A nanobody against Thermocrinis Cmr5

The target, the CRISPR type III-B protein Cmr5: MRSKVQKLAQLAYECVKEVKGKEFASKYLAYARKLPSMITYNGLLTTVAFAKTKAKKEDAWRKLLEHLEKFLRKEGIKQDNKDLIEFLSEREVQEYRFITKRVLDFSQWLKRVAEGEIEDEGKAD

The starting nanobody: QVQLQESGGGLVQPGGSLRLSCAASGTFVSSLLSGWYRQAPGKERELVASIFASGFTNYAESVEGRFTISRDNVKNTLYLQMNSLKPEDTAMYYCRDFTDGSWGQGTQVTVSS

Backbone model:
């Protein structure tokens, strides 16, 4: 039996392991660092819509979205293949807020784990 | 804190049906998401089904079409209707309130081959 914190950390670690060593890993790290603030200031639906647009051209954003979907499946929030924007837009207000808080908590762990596991090659000027 | 109590498990033949119930000693009315997990011997607990307070449902691929989750807000009870049971469904079944993370004690479902 694992605590809520332990489950979040474990999943974040699994997600980051899939990215570690890939060509897009440093961009994934950069975006994972931004993700909590994007959700906090712009909201979950806006953040997902932005990420989905970027995912058309960037593997790092595509992978981040895949990891958010994986989290939602693990949490029992979304099991189907319905579009994530469509799914979120159809939630009742309290459900949307619940989901947003859960995704925000996961994104904080994703940031922490990515910072610990992925070398920051883009930090230099 | 919500205290959860499962019932309705038992021994059933392949192809049979069971209905699991989960009664809350607090109130499910404040719970935004609740559901059922199962754990077979030597395996980790896995999600079976979940339901939002609004009635939106989720199912694991392995049970979709055979199991139906439902919630009775008047009785403050969560249900899992299990049809077309298979030996692979043999497990301890747990209900859970995802809002506070509470678990029930579990009810055993055994499908004899």
């Amino acid at each position: 039996m694992r605590s809520k914190v332990q489950k979040l950390a474990q999943l974040a670690y699994e997600c980051v392991k899939e990215v570690k060593g890939k060509e897009f890993a440093s961009k994934y790290l950069a975006y994972a660092r931004k993700l909590p603030s994007m959700i906090t200031y712009n909201g979950l639906l806006t953040t997902v819509a932005f990420a989905k647009t970027k995912a058309k051209k960037e593997d790092a954003w595509r992978k981040l979205l895949e990891h958010l979907e994986k989290f939602l499946r693990k949490e029992g929030i979304k099991q189907d293949n319905k579009d994530l924007i469509e799914f979120l837009s159809e939630r009742e207000v309290q459900e949307y807020r619940f989901i947003t808080k859960r995704v925000l908590d996961f994104s904080q762990w994703l940031k922490r784990v990515a910072e610990g596991e992925i070398e920051d090659e883009g930090k230099a000027d | 804190q919500v205290q959860l109590q499962e019932s309705g498990g038992g021994l059933v033949q392949p192809g049979g049906s069971l209905r699991l119930s989960c009664a809350a000693s607090g109130t499910f009315v404040s719970s935004l998401l609740s559901g059922w997990y199962r754990q077979a011997p030597g395996k980790e607990r896995e999600l079976v089904a979940s339901i939002f307070a609004s009635g939106f449902t989720n199912y694991a691929e392995s049970v979709e079409g055979r199991f139906t989750i439902s919630r009775d807000n008047v009785k403050n009870t969560l249900y899992l209707q299990m049809n077309s049971l298979k030996p692979e469904d043999t497990a301890m079944y747990y209900c859970r309130d995802f809002t506070d993370g509470s678990w029930g004690q579990g009810t055993q479902v055994t499908v004899s081959s």

The site comprises helical target residues, including E75, F87, Q94, E95, F98, I99 and R102, and loops carrying G76 to D80, K82, R91 and E92. The binder meets it largely through CDR2, helped by CDR1, CDR3 and framework L47. Numbering is sequential along each chain, not by an antibody scheme, and every edit is to the binder. All structures and effects on binding here are computed estimates, not measurements.

Provided A53R is present, the binder's hold on the target is predicted to tighten. This CDR2 alanine only grazes target E95, whereas arginine forms a salt bridge with target E92 and a hydrogen bond to Q94, and binder F52 picks up target F87. A polar side chain seems to suit this acidic patch. The variant becomes the current lead.

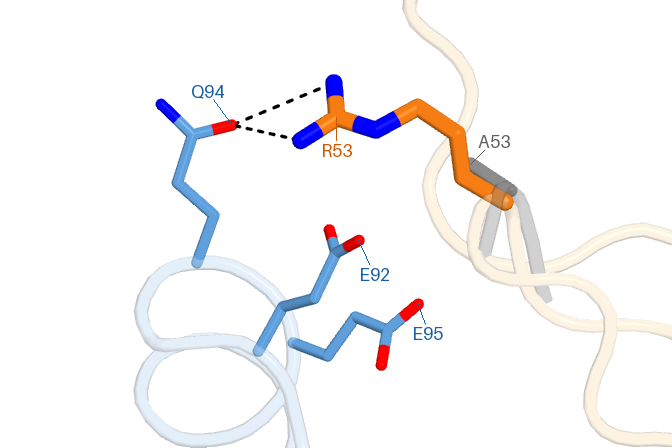
A53R beside target E92, Q94 and E95, with the old side chain gray, the new one orange and target residues blue. Here and below, any dashes link polar atoms that lie close in one sampled model; some don't hold up in repeat predictions, and the text doesn't count them.

Here's the deal with F56E plus T99D: predicted binding is far worse, with no reliable placement on the target. In CDR2, F56 had rested against target F87 and R91, while T99 in CDR3 only brushed target F98. Trading an aromatic ring for a carboxylate could be costly, but either acid may be responsible.

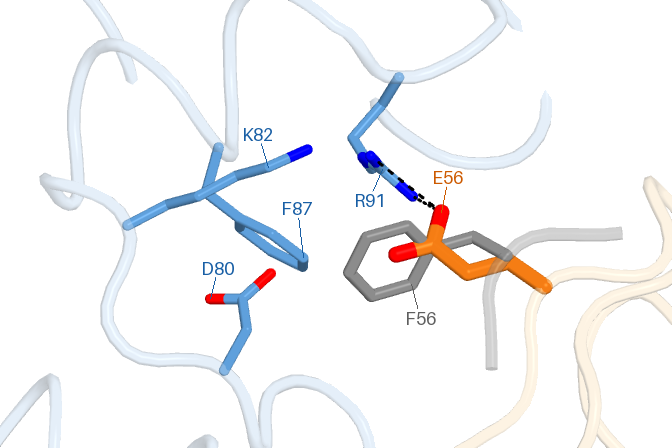
F56E with target D80, K82, F87 and R91.

In the S50R and F52L variant, the modelled interaction is greatly weakened and the docking becomes uncertain. Both positions are in CDR2, where S50 hydrogen-bonded to the target G76 backbone and F52 lay among target I77, F87, E95 and I99. Arginine may crowd the loop, or leucine may underfill that largely hydrophobic space.

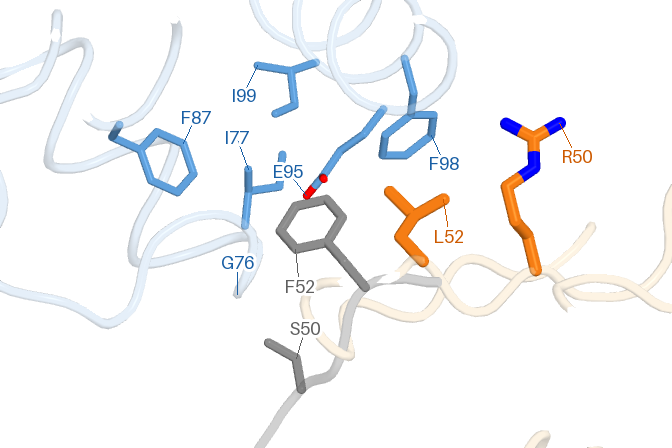
S50R and F52L with target G76, I77, F87, E95, F98 and I99.

Following T99K, the complex is predicted to be far less stable, and no trustworthy arrangement emerges. Threonine's faint contact with target F98 does not explain so large a loss. Perhaps a long, charged side chain is hard to accommodate here.

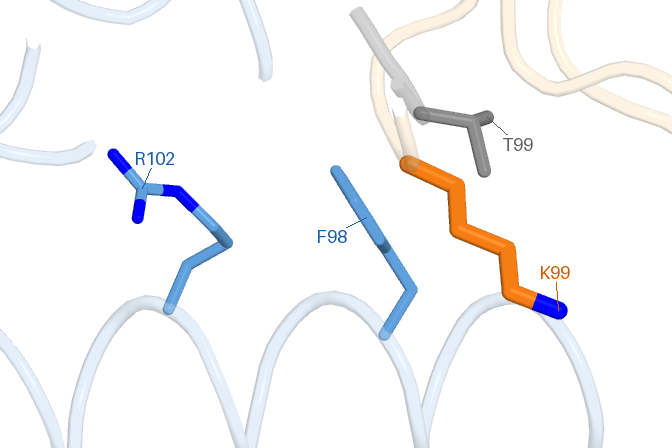
T99K with target F98 and R102.

Engineered into the current lead, L32F and F52L sharply loosen predicted binding, leaving the binder without a well-defined position. L32 in CDR1 sat against target Q94 and F98, where a rigid ring may not fit. The F52 ring is removed again too, so the two effects cannot be separated.

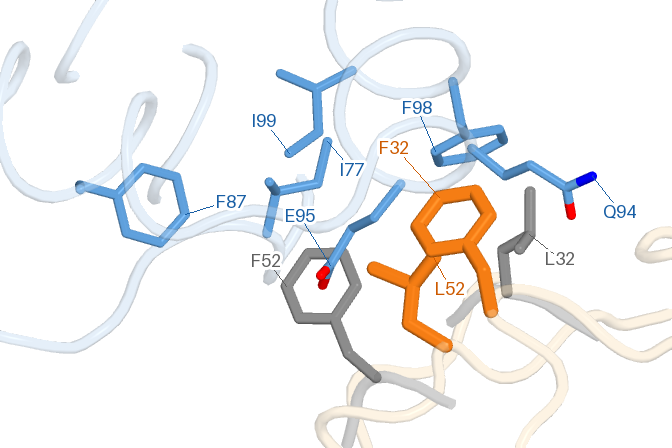
L32F and F52L with target I77, F87, Q94, E95, F98 and I99.

Given F98Y and T99S in CDR3, the binder is expected to bind worse. In the current lead, the backbone of binder F98 hydrogen-bonds to target R102. Tyrosine instead lies against target E75 and bonds to its backbone. Serine exchanges a glancing contact with target F98 for one with K4, and binder F52 loses target F87. The new hydrogen bond apparently does not repay these losses.

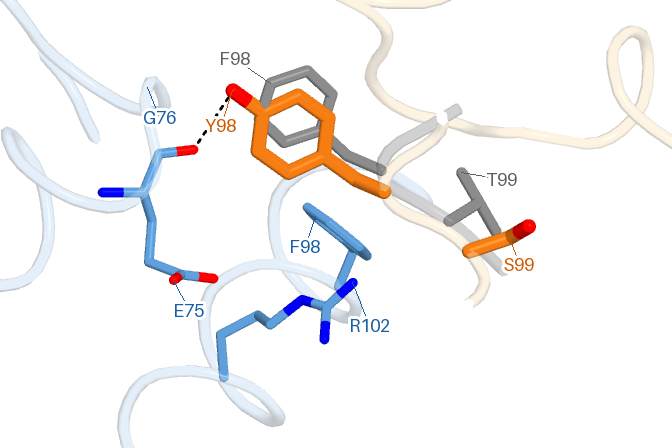
F98Y and T99S with target E75, G76, F98 and R102.

Provided L32I and F56Y are present, the modelled hold tightens. Isoleucine keeps target Q94 and F98 and adds E95. Tyrosine preserves the ring's contacts with target F87 and R91 while gaining a hydrogen bond to D80, presumably through its hydroxyl. The binder's T99 backbone also bonds to target R102. Either edit could supply the gain, and both join A53R in the current lead.

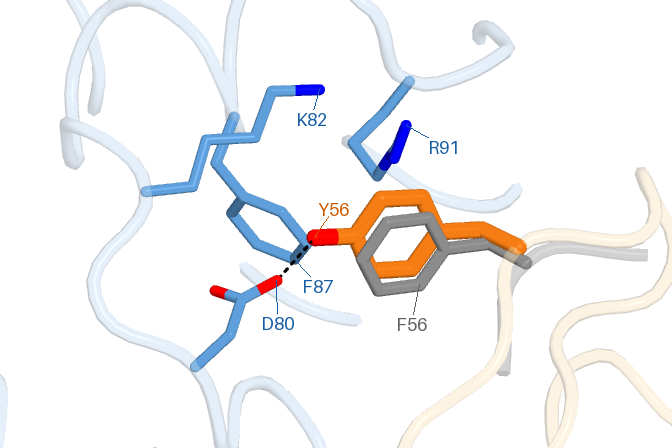
F56Y with target D80, K82, F87 and R91.

With S54Y, the story is much worse predicted binding and no dependable docking. This CDR2 serine nestles against target E92 and hydrogen-bonds to E95 through both backbone and side chain. Tyrosine also has a hydroxyl, but probably holds it too far out, on a ring too bulky for the spot.

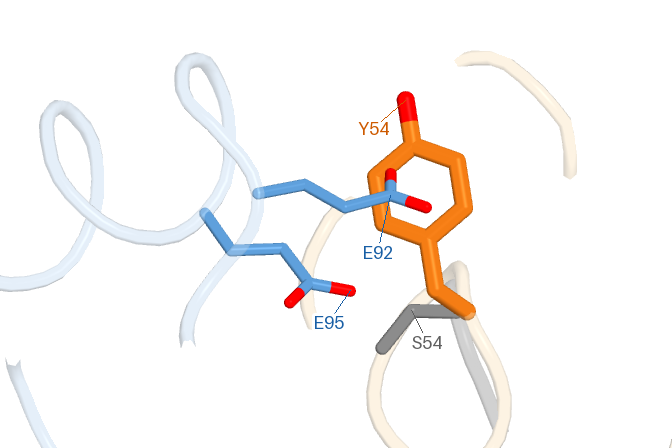
S54Y, laid onto the earlier design's pose, with target E92 and E95.

In the L33H and R53L variant, the computed interaction is much weaker. Histidine in CDR1 keeps leucine's contacts with target I77 and F98, and adds a hydrogen bond to the G76 backbone. But R53, which in the current lead bonds to target Q94 and E95, gives way to a leucine that scarcely reaches E95. Binder F52 loses target F87, and the CDR3 backbone releases target R102, so the disturbance appears widespread.

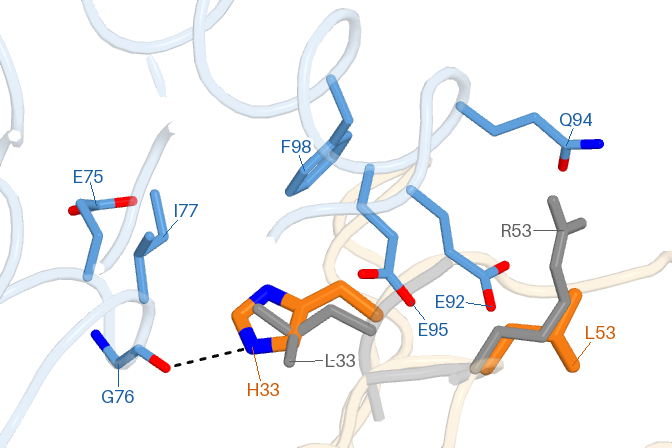
L33H and R53L with target E75, G76, I77, E92, Q94, E95 and F98.

Following Y56R and Y59W, the modelled complex is far less stable. Arginine makes a salt bridge with target D80 and still touches F87, but brings positive charge close to target R91, which may offset the attraction. Tryptophan in CDR2 skims target Q79 just as tyrosine did. Elsewhere, binder F52, R53 and N58 lose contacts with target F87, E95 and K78, respectively.

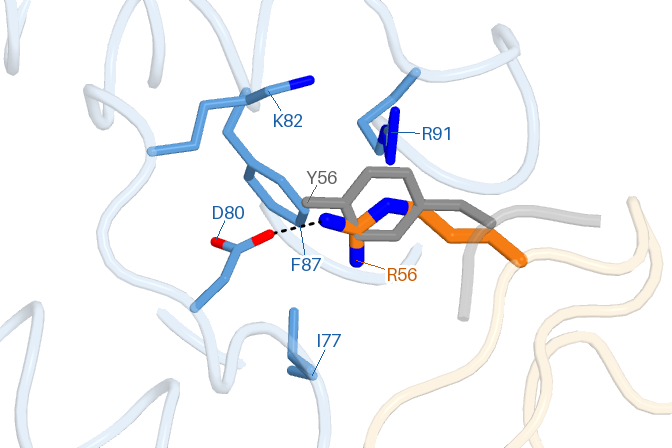
Y56R with target I77, D80, K82, F87 and R91.

Introduced into the current lead, S54G and F98P loosen predicted binding. Glycine keeps the backbone bond to target E95 but gives up the side-chain bond and the E92 contact. Proline, with its constrained backbone and no amide hydrogen, loses the bond to target R102 and only brushes K4 and E75. The backbone bonds from binder R53 and T99 also vanish, so both loops may contribute.

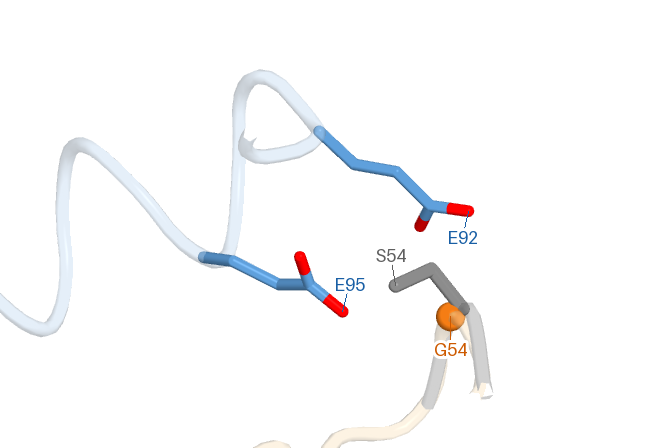
S54G with target E92 and E95.

If the binder is given F52L and Y56K, it is expected to bind far worse, and it has no convincing placement. Both CDR2 rings that met target F87 are gone, along with tyrosine's hydrogen bond to target D80. Each variant carrying F52L has fared this way, though always with a second edit.

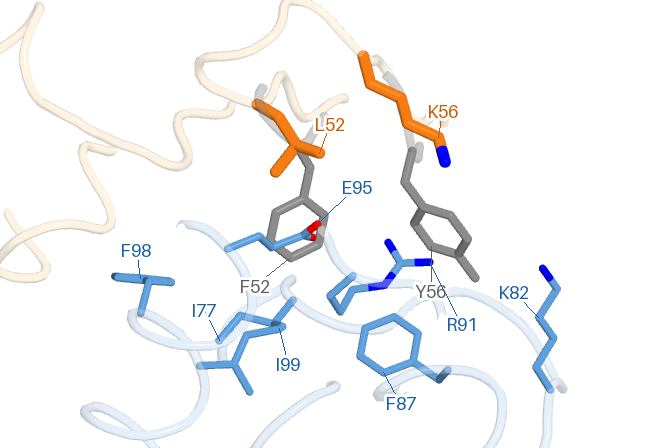
F52L and Y56K with target I77, K82, F87, R91, E95, F98 and I99.

Provided I32M and R53H are present, the predicted hold loosens greatly. Methionine retains target Q94 and F98 but loses E95. Histidine, although polar, reproduces neither of arginine's bonds and hardly meets target E95. Both edits thin the contact around that glutamate, which may explain the drop.

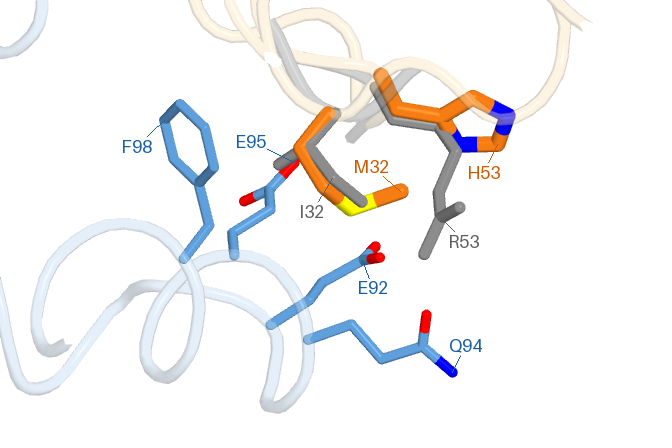
I32M and R53H with target E92, Q94, E95 and F98.

As for Y56K with Y59I, modelled binding is far worse. Lysine forms a salt bridge with target D80 but abandons F87 and R91, while isoleucine remains marginal at target Q79. Binder F52, R53 and N58 shed the same contacts as with Y56R and Y59W. Charge pairing seems a poor substitute for the ring, although position 59 changes in both variants.

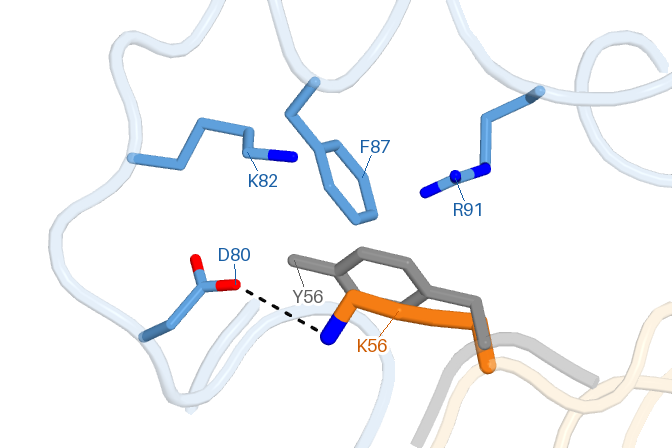
Y56K with target D80, K82, F87 and R91.

In the R53S variant, the predicted interaction is about the same. Serine replaces arginine's bonds to target Q94 and E95 with its own hydrogen bond to E95. This suggests that positive charge is dispensable as long as the position still bonds to this patch, which alanine, leucine and histidine did not. The current lead keeps R53.

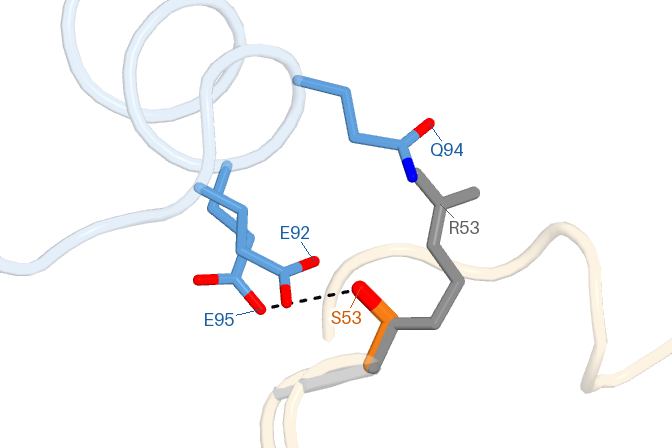
R53S with target E92, Q94 and E95.

Following N58Q and T99V, the complex is predicted to be more stable. In CDR2, asparagine bonded to the target backbone at G76, I77 and Q79. The longer glutamine shifts to I77, Q79 and D80, still lying against K78 and Q79. Valine, shaped like threonine but nonpolar, settles against target F98 and keeps the backbone bond to R102.

The surrounding contacts rearrange as well. Binder L47 gains a backbone bond to target Q79, binder F98 meets target G76, and binder F52 trades target I77 for R91. Binder L33 loses target F98, and binder S50 loses its bond to target G76. Neither edit can be credited alone, and both are carried forward.

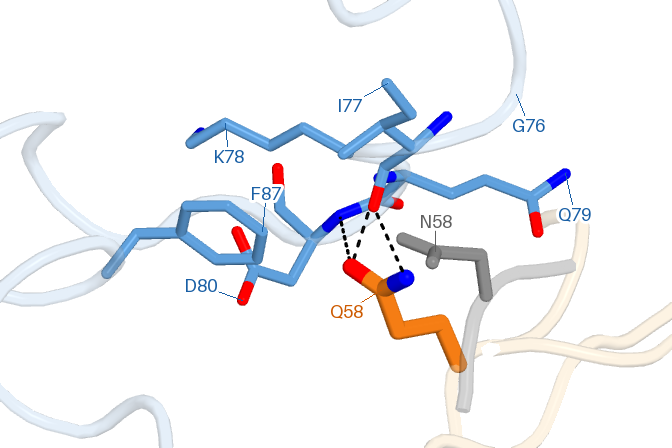
N58Q with target G76, I77, K78, Q79, D80 and F87.

The best design overall therefore carries L32I, A53R, F56Y, N58Q and T99V. Its interface is confidently modelled, and it is predicted to bind far better than the starting nanobody.

Its sequence: QVQLQESGGGLVQPGGSLRLSCAASGTFVSSILSGWYRQAPGKERELVASIFRSGYTQYAESVEGRFTISRDNVKNTLYLQMNSLKPEDTAMYYCRDFVDGSWGQGTQVTVSS

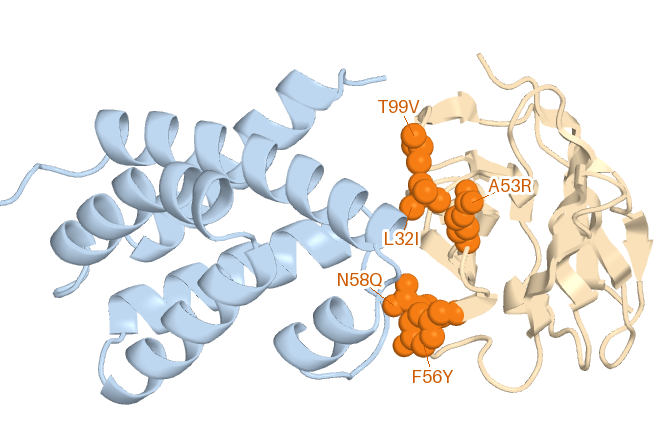
The final complex, with the target pale blue, the binder pale orange and side chains that differ from the start as orange spheres.

For this target, the predictions favor an interface carried by CDR2. They prefer phenylalanine at binder position 52, against target F87, R91, E95 and I99, and tyrosine at 56, bonding to target D80 and finally resting on K82 and R91. Target Q94 and E95 are best served by a hydrogen-bonding arginine or serine at 53 and a small serine at 54, and the backbone of the target's I77 to D80 loop by glutamine at 58. Around this core, they favor aliphatic residues at 32, 33 and 47, phenylalanine at 98 and valine at 99, with the CDR3 backbone bonded to target R102.

The clearest things to avoid, each tested alone, are a bulky tyrosine at 54 and lysine at 99. Paired edits also argue, less firmly, against removing the ring at 52, putting a charge at 56, using leucine or histidine at 53, and placing tyrosine or proline at 98.